# What does this patch of a bacterial Dps protein want from a nanobody?

The target is the starvation-inducible DNA-binding protein (Dps) from bacteria, a protein known for shielding DNA in starved cells. The binder is a nanobody, a single antibody domain that reaches its target with three loops: CDR1, CDR2 and CDR3. Residues are numbered sequentially along each chain, not by an antibody scheme.

Target sequence: MKISIGLDAKQIKDNVKALSVLLADEHILYTKTRNAHWNVEGADFHAMHVFFESQYDELEEIIDEVAERIRQLGQMAPGSLKDFVQLTRLSERKLSKNDSQSFIKALLEDQESVISYIREVVAKMDDSKDFGTEDFLVGLLEKHEKMAWMLRAHL

Starting design: QVQLQESGGGLVQAGDSLRLSCAASGRTDDIFSMGWFRQAPGKEREFVAGILLETGKTHYADFVKGRFTISRDNVKNTVYLQMNSLKPEDTAVYYCAASETVGSFDDVEYLEYWGQGTQVTVSS

A model of the two together, with the target as the first chain:
């Protein structure tokens, strides 16, 4: 589908490629955060249960926004679990322990990986006219940095 | 608008190694993924290995079991398949494939561009 929003096809394709990888990462991180919510054990269970819920609620909103940004650029968003598993840069290693510290460390590594990726994508956009996607990604960067800080504060 | 050219096939002995190359030309900036498929006589094309050009993430068919490695050279727009510990059952025509479309790169229906193929023959 051709759209007329002041961006050439190359700019759109490049940004959609990056957003599609990000969308996959967000889904994997979301799923791992829900896993932590369901499966954490320990004396801090209630606090962690509520904390992980707050994290994946934020990720759920981010997921929707990323997919919709892809659509706003006139492209189809990836929408299958197979696609997300194949596109993601994150791993789904099974943890050996279900304590809060083990989950928090794993999620922090993922959050920092997502943060680094968003930063790399934004840095490559120096010559891009897609200011909308750039601003969107910078906003996500700040949200993820806050989520990472909240995780790191438990270590 | 994307052309793919394989090279590096040939006849080798079981246990040998071989390196395939796939050079992409044309509008290569549009490529999202590249990969290798193979087809033995009378069989359907099957996925061997793939790589996402945005992130460098690789994926391998189960039968590879660490014997093959896909890699890329973004400067040359070239993807390589290093095949080690070759077996007679690896005998096939190996095809390079590429897609501009976000989606599964191990599914023949998602790959829009194909090379002509290069024969790999592994003798006992």
């Amino acid at each position: 589908m051709k759209i007329s929003i002041g961006l050439d096809a190359k700019q759109i394709k490049d940004n959609v490629k990056a957003l599609s990888v990000l969308l996959a990462d967000e889904h994997i991180l979301y799923t791992k955060t829900r896993n932590a919510h369901w499966n954490v054990e320990g004396a801090d269970f209630h606090a962690m249960h509520v904390f992980f819920e707050s994290q994946y609620d934020e990720l759920e909103e981010i997921i929707d926004e990323v997919a919709e940004r892809i659509r706003q650029l006139g492209q189809m968003a990836p929408g299958s679990l197979k696609d997300f598993v194949q596109l993601t840069r994150l791993s789904e290693r099974k943890l050996s322990k279900n304590d809060s510290q083990s989950f928090i460390k794993a999620l922090l590594e993922d959050q920092e990986s997502v943060i680094s990726y968003i930063r790399e994508v934004v840095a490559k956009m120096d010559d891009s006219k897609d200011f909308g996607t750039e601003d969107f990604l910078v906003g996500l960067l700040e949200k993820h940095e806050k989520m990472a800080w909240m995780l790191r504060a438990h270590l | 608008q994307v052309q793919l050219q394989e090279s590096g096939g040939g006849l080798v002995q079981a246990g040998d190694s071989l390196r395939l190359s796939c050079a992409a030309s044309g509008r290569t900036d549009d490529i999202f993924s590249m990969g290798w498929f193979r087809q033995a006589p009378g069989k359907e094309r099957e996925f061997v290995a793939g790589i996402l050009l945005e992130t460098g993430k690789t994926h391998y068919a189960d039968f590879v079991k660490g014997r093959f490695t896909i890699s890329r050279d973004n400067v040359k727009n070239t993807v390589y398949l290093q095949m080690n510990s070759l077996k007679p059952e690896d005998t096939a025509v190996y095809y390079c494939a590429a897609s501009e479309t976000v989606g599964s790169f191990d599914d023949v229906e998602y790959l829009e561009y194909w090379g002509q193929g290069t024969q790999v023959t592994v003798s006992s």

The structures and the binding outcomes here are all computed predictions; nothing has been tested in the lab.

In the starting model, CDR1 lies along a lysine-rich helix of the target. The binder's Asp30 forms a salt bridge with target Lys13, and its Phe32 packs against Lys17 and Leu87. In CDR2, Leu52 rests on Leu87, while Lys57 hydrogen-bonds to the target's backbone at Val85, Gln86 and Thr88. CDR3 brings two acids, Glu100 to Lys13 and Asp106 to Lys82, with Val102 packed on Ser20, Pro78 and Leu87 between them. This design is the first baseline.

## Trial 1: Glu54Leu + Gly103Phe

Problem: Explain how Glu54Leu + Gly103Phe changes predicted binding to the target. In CDR2, Glu54 packs on Val21 and hydrogen-bonds to Tyr117. In CDR3, Gly103 only grazes Asp83 and Gln86.

Solution: It is predicted to boost binding, and the pair becomes the baseline. Leu54 now packs on Lys17, and Phe103 covers Met76, Ala77 and Pro78. The likely gain is greasy contact that glycine, with no side chain, cannot make, though the trial doesn't separate the two mutations.

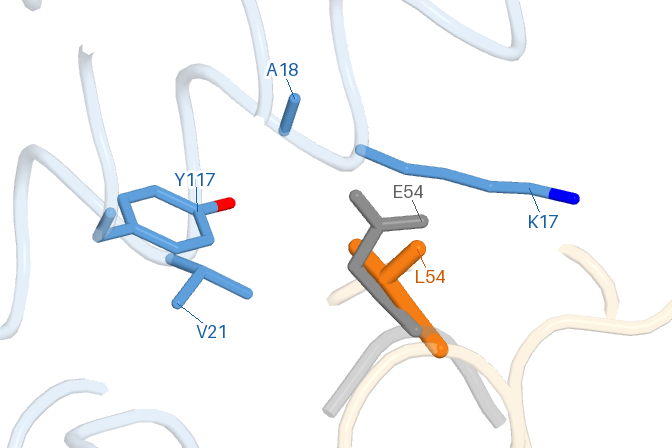
Glu54Leu near target residues Lys17, Ala18, Val21 and Tyr117, with the old side chain in gray, the new one in orange and the target in blue. The close-ups each come from a single predicted structure, whose polar contacts are dashed; a bond that most other predictions lack is treated as absent in the text.

## Trial 2: His59Arg

Problem: True or false: His59Arg strengthens predicted binding to the target. His59, in CDR2, lightly touches Gln86.

Solution: False; binding is predicted to get weaker, and the baseline stays. Arg59 actually packs more fully on Gln86, so the contacts don't explain the loss.

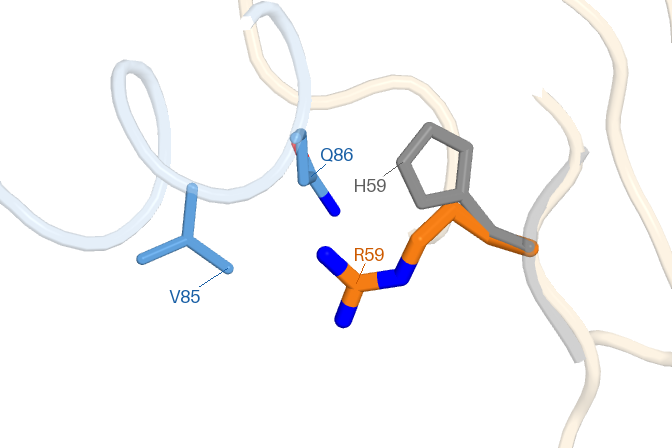
His59Arg near target residues Val85 and Gln86.

## Trial 3: Glu100Asp

Problem: Verdict on Glu100Asp? Glu100, in CDR3, forms a salt bridge with the target's Lys13.

Solution: Neutral, by prediction, so the baseline stays. Asp100 keeps the salt bridge with Lys13. Both side chains are negatively charged, which probably matters more here than the small difference in length.

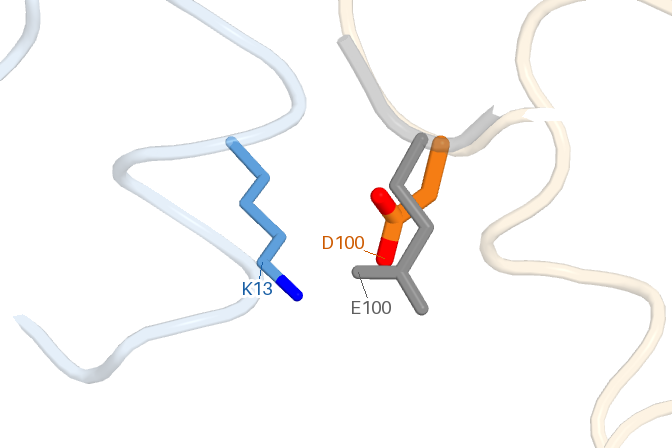
Glu100Asp near target residue Lys13.

## Trial 4: Ile31Leu + Phe103Tyr

Problem: Explain how Ile31Leu + Phe103Tyr changes predicted binding to the target. Ile31, in CDR1, brushes Lys17. Phe103 packs on Met76, Ala77 and Pro78.

Solution: It is predicted to leave binding as is, and the baseline stays. Residue 31 gains a hydrogen bond from its backbone to Lys17, while Tyr103 has only light contact with Met76, Pro78 and Asp83. A gain in one loop may be offsetting a loss in the other, but the pair alone cannot show it.

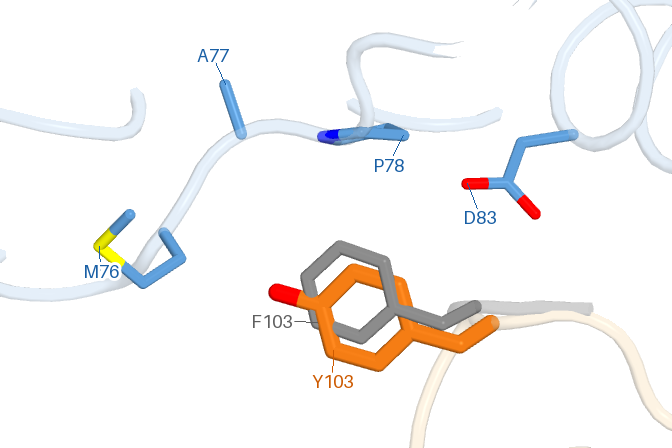
Phe103Tyr near target residues Met76, Ala77, Pro78 and Asp83.

## Trial 5: Glu100Gly + Phe105Val

Problem: True or false: Glu100Gly + Phe105Val strengthens predicted binding to the target. Glu100 holds its salt bridge with Lys13, and Phe105, also in CDR3, lightly touches Gln86.

Solution: False; binding is predicted to be essentially unchanged, and the baseline stays. Gly100 merely grazes Lys13 and Lys17, Val105 still touches Gln86 lightly, and the neighboring Ser104 loses its hydrogen bond to Asp83. The Lys13 salt bridge may therefore contribute little, unless Phe105Val is making up for its loss.

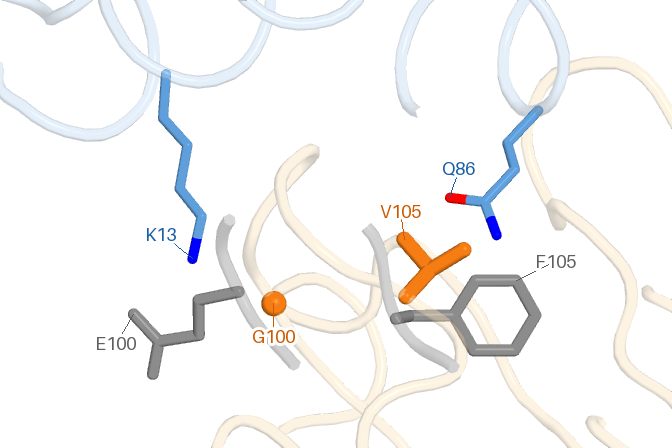
Glu100Gly and Phe105Val near target residues Lys13 and Gln86.

## Trial 6: Asp29Glu

Problem: Verdict on Asp29Glu? Asp29, in CDR1, sits close to two target lysines, Lys10 and Lys17, with only slight contact.

Solution: Neutral, by prediction, and the baseline stays. Glu29 touches the same two lysines just as lightly. The negative charge is unchanged, which fits the flat result.

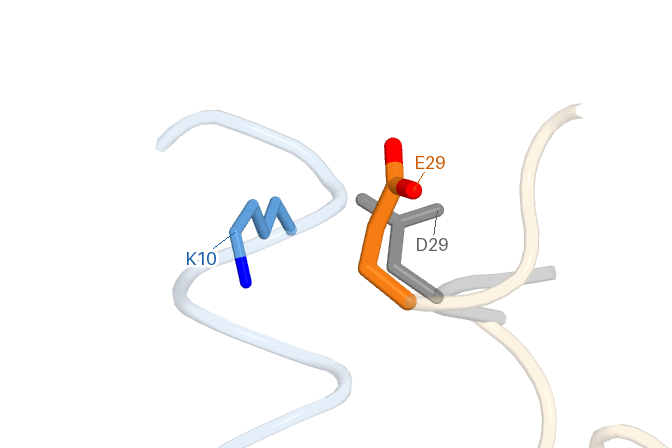
Asp29Glu near target residue Lys10.

## Trial 7: Lys57Tyr + Phe103Met

Problem: Explain how Lys57Tyr + Phe103Met changes predicted binding to the target. Lys57, in CDR2, hydrogen-bonds to the target's backbone at Val85 and Thr88. Phe103 packs on Met76, Ala77 and Pro78.

Solution: It is predicted to erode binding severely, and the baseline stays. The model no longer settles on a reliable placement, so there are no new contacts to read. Tyrosine lacks lysine's positive charge and methionine lacks an aromatic ring; either change, or both, could be to blame.

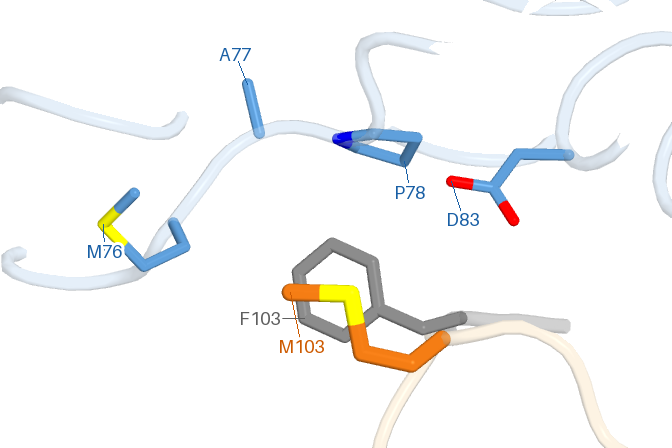
Phe103Met near target residues Met76, Ala77, Pro78 and Asp83.

## Trial 8: Phe103Leu + Asp106Asn

Problem: True or false: Phe103Leu + Asp106Asn strengthens predicted binding to the target. Phe103 packs on Met76, Ala77 and Pro78. Asp106, further along CDR3, forms a salt bridge with Lys82 and a hydrogen bond to Gln86.

Solution: False; binding is predicted to get weaker, and the baseline stays. Leu103 keeps only Pro78, and Asn106 hydrogen-bonds to Lys82 and Gln86 without the salt bridge. A smaller side chain and a lost charge both plausibly cost something, in shares this trial cannot divide.

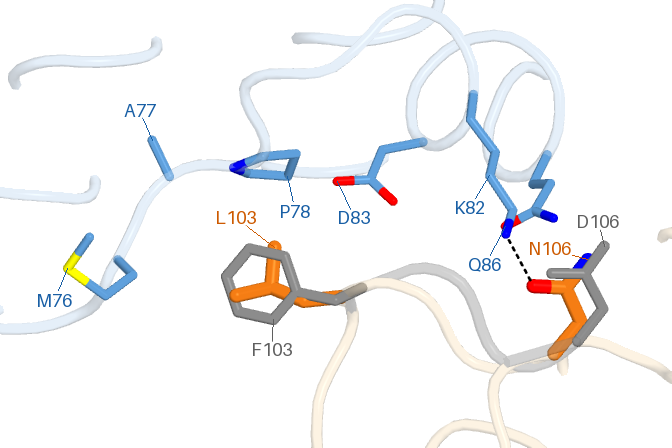
Phe103Leu and Asp106Asn near target residues Met76, Ala77, Pro78, Lys82, Asp83 and Gln86.

## Trial 9: Thr55Asp + Val102Ile + Phe103Ser

Problem: Verdict on Thr55Asp + Val102Ile + Phe103Ser? Thr55, in CDR2, packs on Val21 and Arg89. Val102 packs on Lys17, Ser20 and Pro78, next to Phe103 on its Met76, Ala77 and Pro78 patch.

Solution: Detrimental, and by a wide margin in the prediction; the baseline stays. Again the model finds no dependable placement. Swapping a large aromatic for small, polar serine is a plausible cause, but the other two mutations are not cleared.

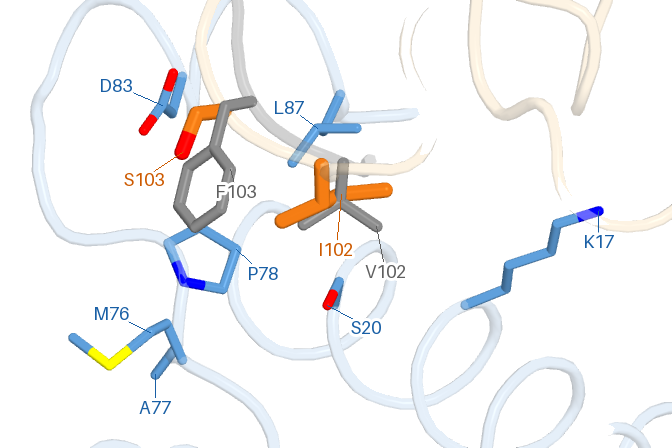
Val102Ile and Phe103Ser near target residues Lys17, Ser20, Met76, Ala77, Pro78, Asp83 and Leu87.

## Trial 10: Ile31Leu

Problem: Explain how Ile31Leu changes predicted binding to the target. Ile31 brushes Lys17, and here it is mutated alone.

Solution: It is predicted to boost binding, and Leu31 joins the baseline. The backbone at residue 31 now hydrogen-bonds to Lys17. Since isoleucine and leucine are equally greasy, a small shift of the loop is a likelier reason than new chemistry. Beside trial 4, this also suggests that Tyr103 serves less well than Phe103.

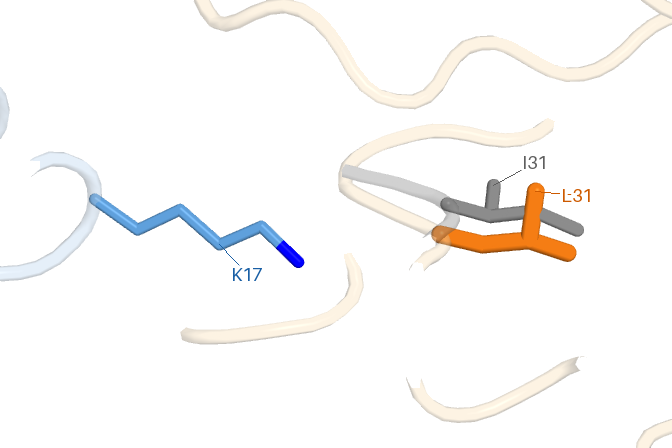
Ile31Leu near target residue Lys17.

## Trial 11: Asp29Gln + Lys57Thr + Ser104Tyr

Problem: True or false: Asp29Gln + Lys57Thr + Ser104Tyr strengthens predicted binding to the target. Asp29 lightly touches Lys10 and Lys17. Lys57 hydrogen-bonds to the backbone of Val85 and Thr88 and packs on Gln86. Ser104, in CDR3, hydrogen-bonds to Asp83.

Solution: False; binding is predicted to get weaker, and the baseline stays. Gln29 touches the same lysines, Thr57 only skims Gln86, Thr88 and Arg89, and Tyr104 packs on Lys82. Leu54 gains Ala18, while Val102 loses Pro78. The shorter Thr57, without its hydrogen bonds, is a reasonable suspect but not an isolated one.

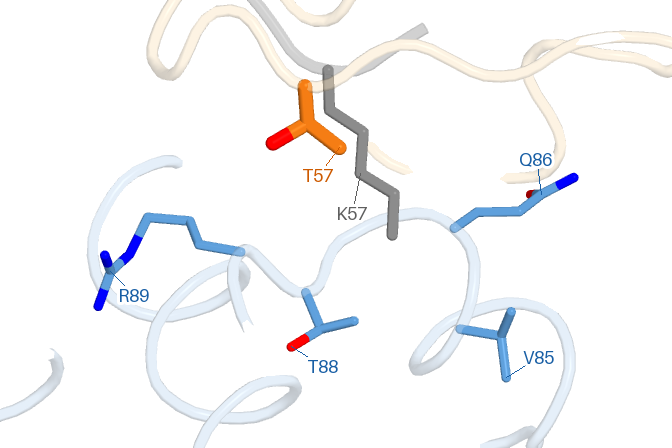
Lys57Thr near target residues Val85, Gln86, Thr88 and Arg89.

## Trial 12: Ser104Gly

Problem: Verdict on Ser104Gly? Ser104 hydrogen-bonds to the target's Asp83.

Solution: Beneficial, by prediction, and Gly104 joins the baseline. The contacts don't explain why: Gly104 just grazes Gln86, the Asp83 hydrogen bond is gone, Leu31 loses its backbone hydrogen bond to Lys17, and Val102 loses Pro78.

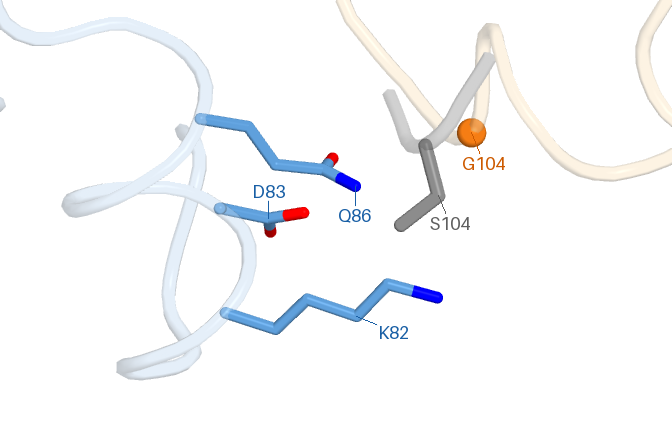
Ser104Gly near target residues Lys82, Asp83 and Gln86.

## Trial 13: Phe32Glu

Problem: Explain how Phe32Glu changes predicted binding to the target. Phe32, in CDR1, packs on Lys17 and Leu87.

Solution: It is predicted to erode binding drastically, and the baseline stays. No trustworthy placement remains. Glutamate might suit Lys17, but a charged side chain is a poor match for greasy Leu87, and the aromatic ring is lost.

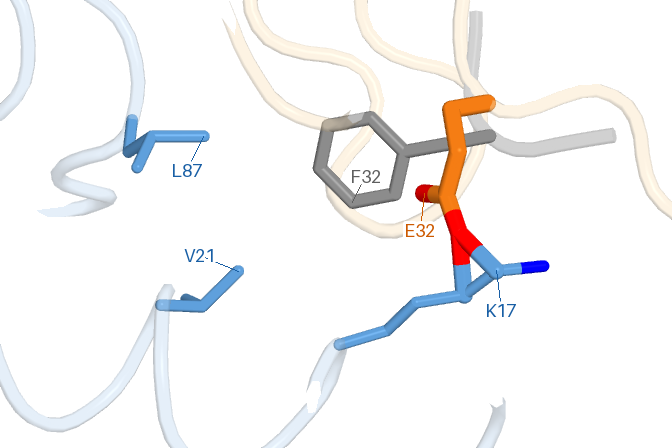
Phe32Glu near target residues Lys17, Val21 and Leu87.

## Trial 14: Thr58Lys + Phe105Val + Asp107Glu

Problem: True or false: Thr58Lys + Phe105Val + Asp107Glu strengthens predicted binding to the target. Phe105 packs on Gln86. Thr58, in CDR2, and Asp107, in CDR3, have no steady contact with the target.

Solution: True, binding is predicted to improve, and all three mutations join the baseline. Glu107 forms a salt bridge with Lys82, Val105 touches Gln86 only lightly, and Lys58 still contacts nothing steadily. Elsewhere, the Asp30 salt bridge with Lys13 and the Leu31 backbone hydrogen bond to Lys17 return, and Val102 packs on Leu87. The longer acid reaching a lysine is the clearest new feature, though the credit cannot be assigned.

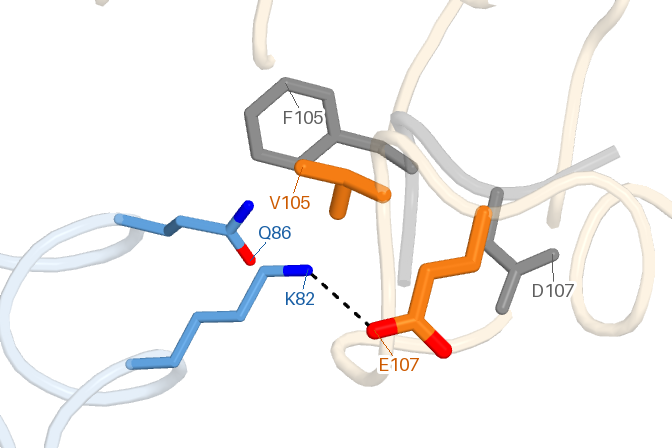
Phe105Val and Asp107Glu near target residues Lys82 and Gln86.

## Trial 15: Phe32Glu + Lys57Ser

Problem: Verdict on Phe32Glu + Lys57Ser? Phe32 now packs on Lys17, Val21 and Leu87. Lys57 hydrogen-bonds to the backbone of Val85 and Thr88 and packs on Gln86.

Solution: Detrimental, with a large predicted loss; the baseline stays. The model is again left without a credible placement. Phe32Glu was enough for that by itself in trial 13, so this trial says little about Lys57Ser.

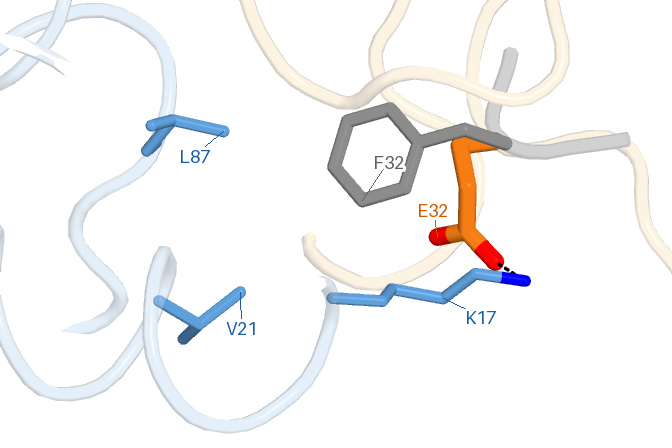
Phe32Glu near target residues Lys17, Val21 and Leu87.

## Trial 16: Glu109Ser

Problem: Explain how Glu109Ser changes predicted binding to the target. Glu109, late in CDR3, has no steady contact with the target.

Solution: It is predicted to leave binding as is, and the baseline stays. Ser109 makes no steady contact either, which fits the result, although Leu31 loses its backbone hydrogen bond to Lys17.

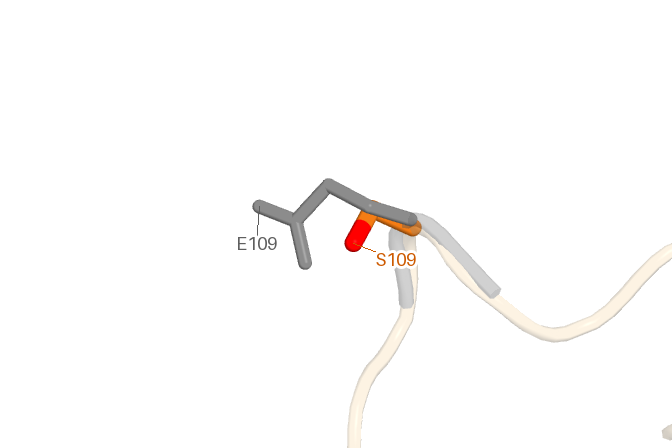
Glu109Ser, with no target residue close enough to be drawn.

## Trial 17: Phe32Trp + Leu52Phe + Phe103Pro

Problem: True or false: Phe32Trp + Leu52Phe + Phe103Pro strengthens predicted binding to the target. Phe32 packs on Lys17, Val21 and Leu87, Leu52 on Leu87, and Phe103 on Met76, Ala77 and Pro78.

Solution: False; binding is predicted to get much weaker, and the baseline stays. Trp32 keeps all three of its contacts and Phe52 adds Gln86, but Pro103 moves to Asp83 and Leu87, leaving the Met76 to Pro78 patch. Asp30 loses its salt bridge, Leu31 its backbone hydrogen bond, and Val102 its packing on Ser20. The loss of the aromatic ring at 103 is a likely contributor, but not a proven one.

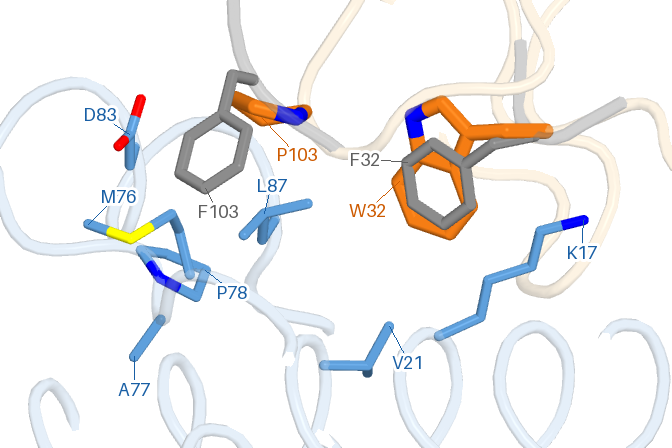
Phe32Trp and Phe103Pro near target residues Lys17, Val21, Met76, Ala77, Pro78, Asp83 and Leu87.

## The final design

The best design is the baseline set in trial 14. It carries Ile31Leu, Glu54Leu, Thr58Lys, Gly103Phe, Ser104Gly, Phe105Val and Asp107Glu. It is predicted to bind far better than the start, with moderate confidence in the modelled interface.

Final design: QVQLQESGGGLVQAGDSLRLSCAASGRTDDLFSMGWFRQAPGKEREFVAGILLLTGKKHYADFVKGRFTISRDNVKNTVYLQMNSLKPEDTAVYYCAASETVFGVDEVEYLEYWGQGTQVTVSS

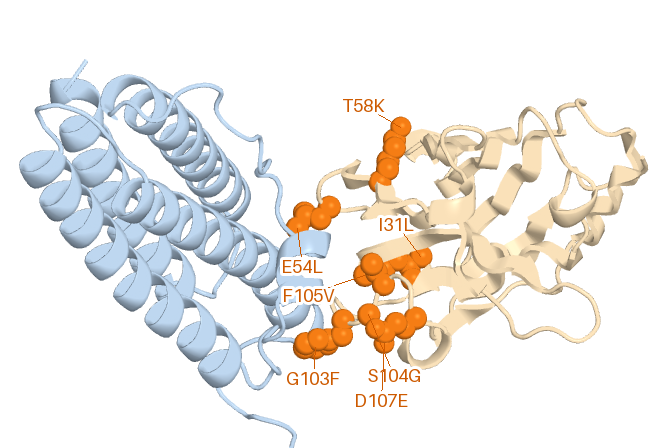
The whole final complex, with the target in pale blue, the binder in pale orange and the side chains that differ from the start as orange spheres.

## What this target wants from a binder

The predictions favor greasy side chains over the target's greasy spots. Position 32 needs an aromatic: Phe32 packs on Lys17, Val21 and Leu87, and glutamate there is ruinous on its own. Tryptophan remains unsettled, having been tried only in a losing group. At 103, phenylalanine over Met76, Ala77 and Pro78 looks best. Tyrosine seems somewhat weaker, and leucine, methionine, serine and proline appear only in losing combinations. Leucine is favored at 31, and at 54 it arrives with a winning pair.

Around the target's lysines, the predictions favor acids, with varying certainty. Asp106 and Glu107 both pair with Lys82, though neither was tested alone. Near Lys13 and Lys10, aspartate and glutamate are interchangeable at 100 and 29, and even glycine at 100 costs nothing visible when paired with Phe105Val.

Lys57 is best left alone: it hydrogen-bonds to the target's backbone, and every combination replacing it does worse, though none isolates it. His59 is also worth keeping, since arginine is predicted to weaken binding. Glycine suits 104, for reasons the contacts don't show, and 109 tolerates change. Above all, avoid putting a charge at 32 or giving up the aromatic ring at 103.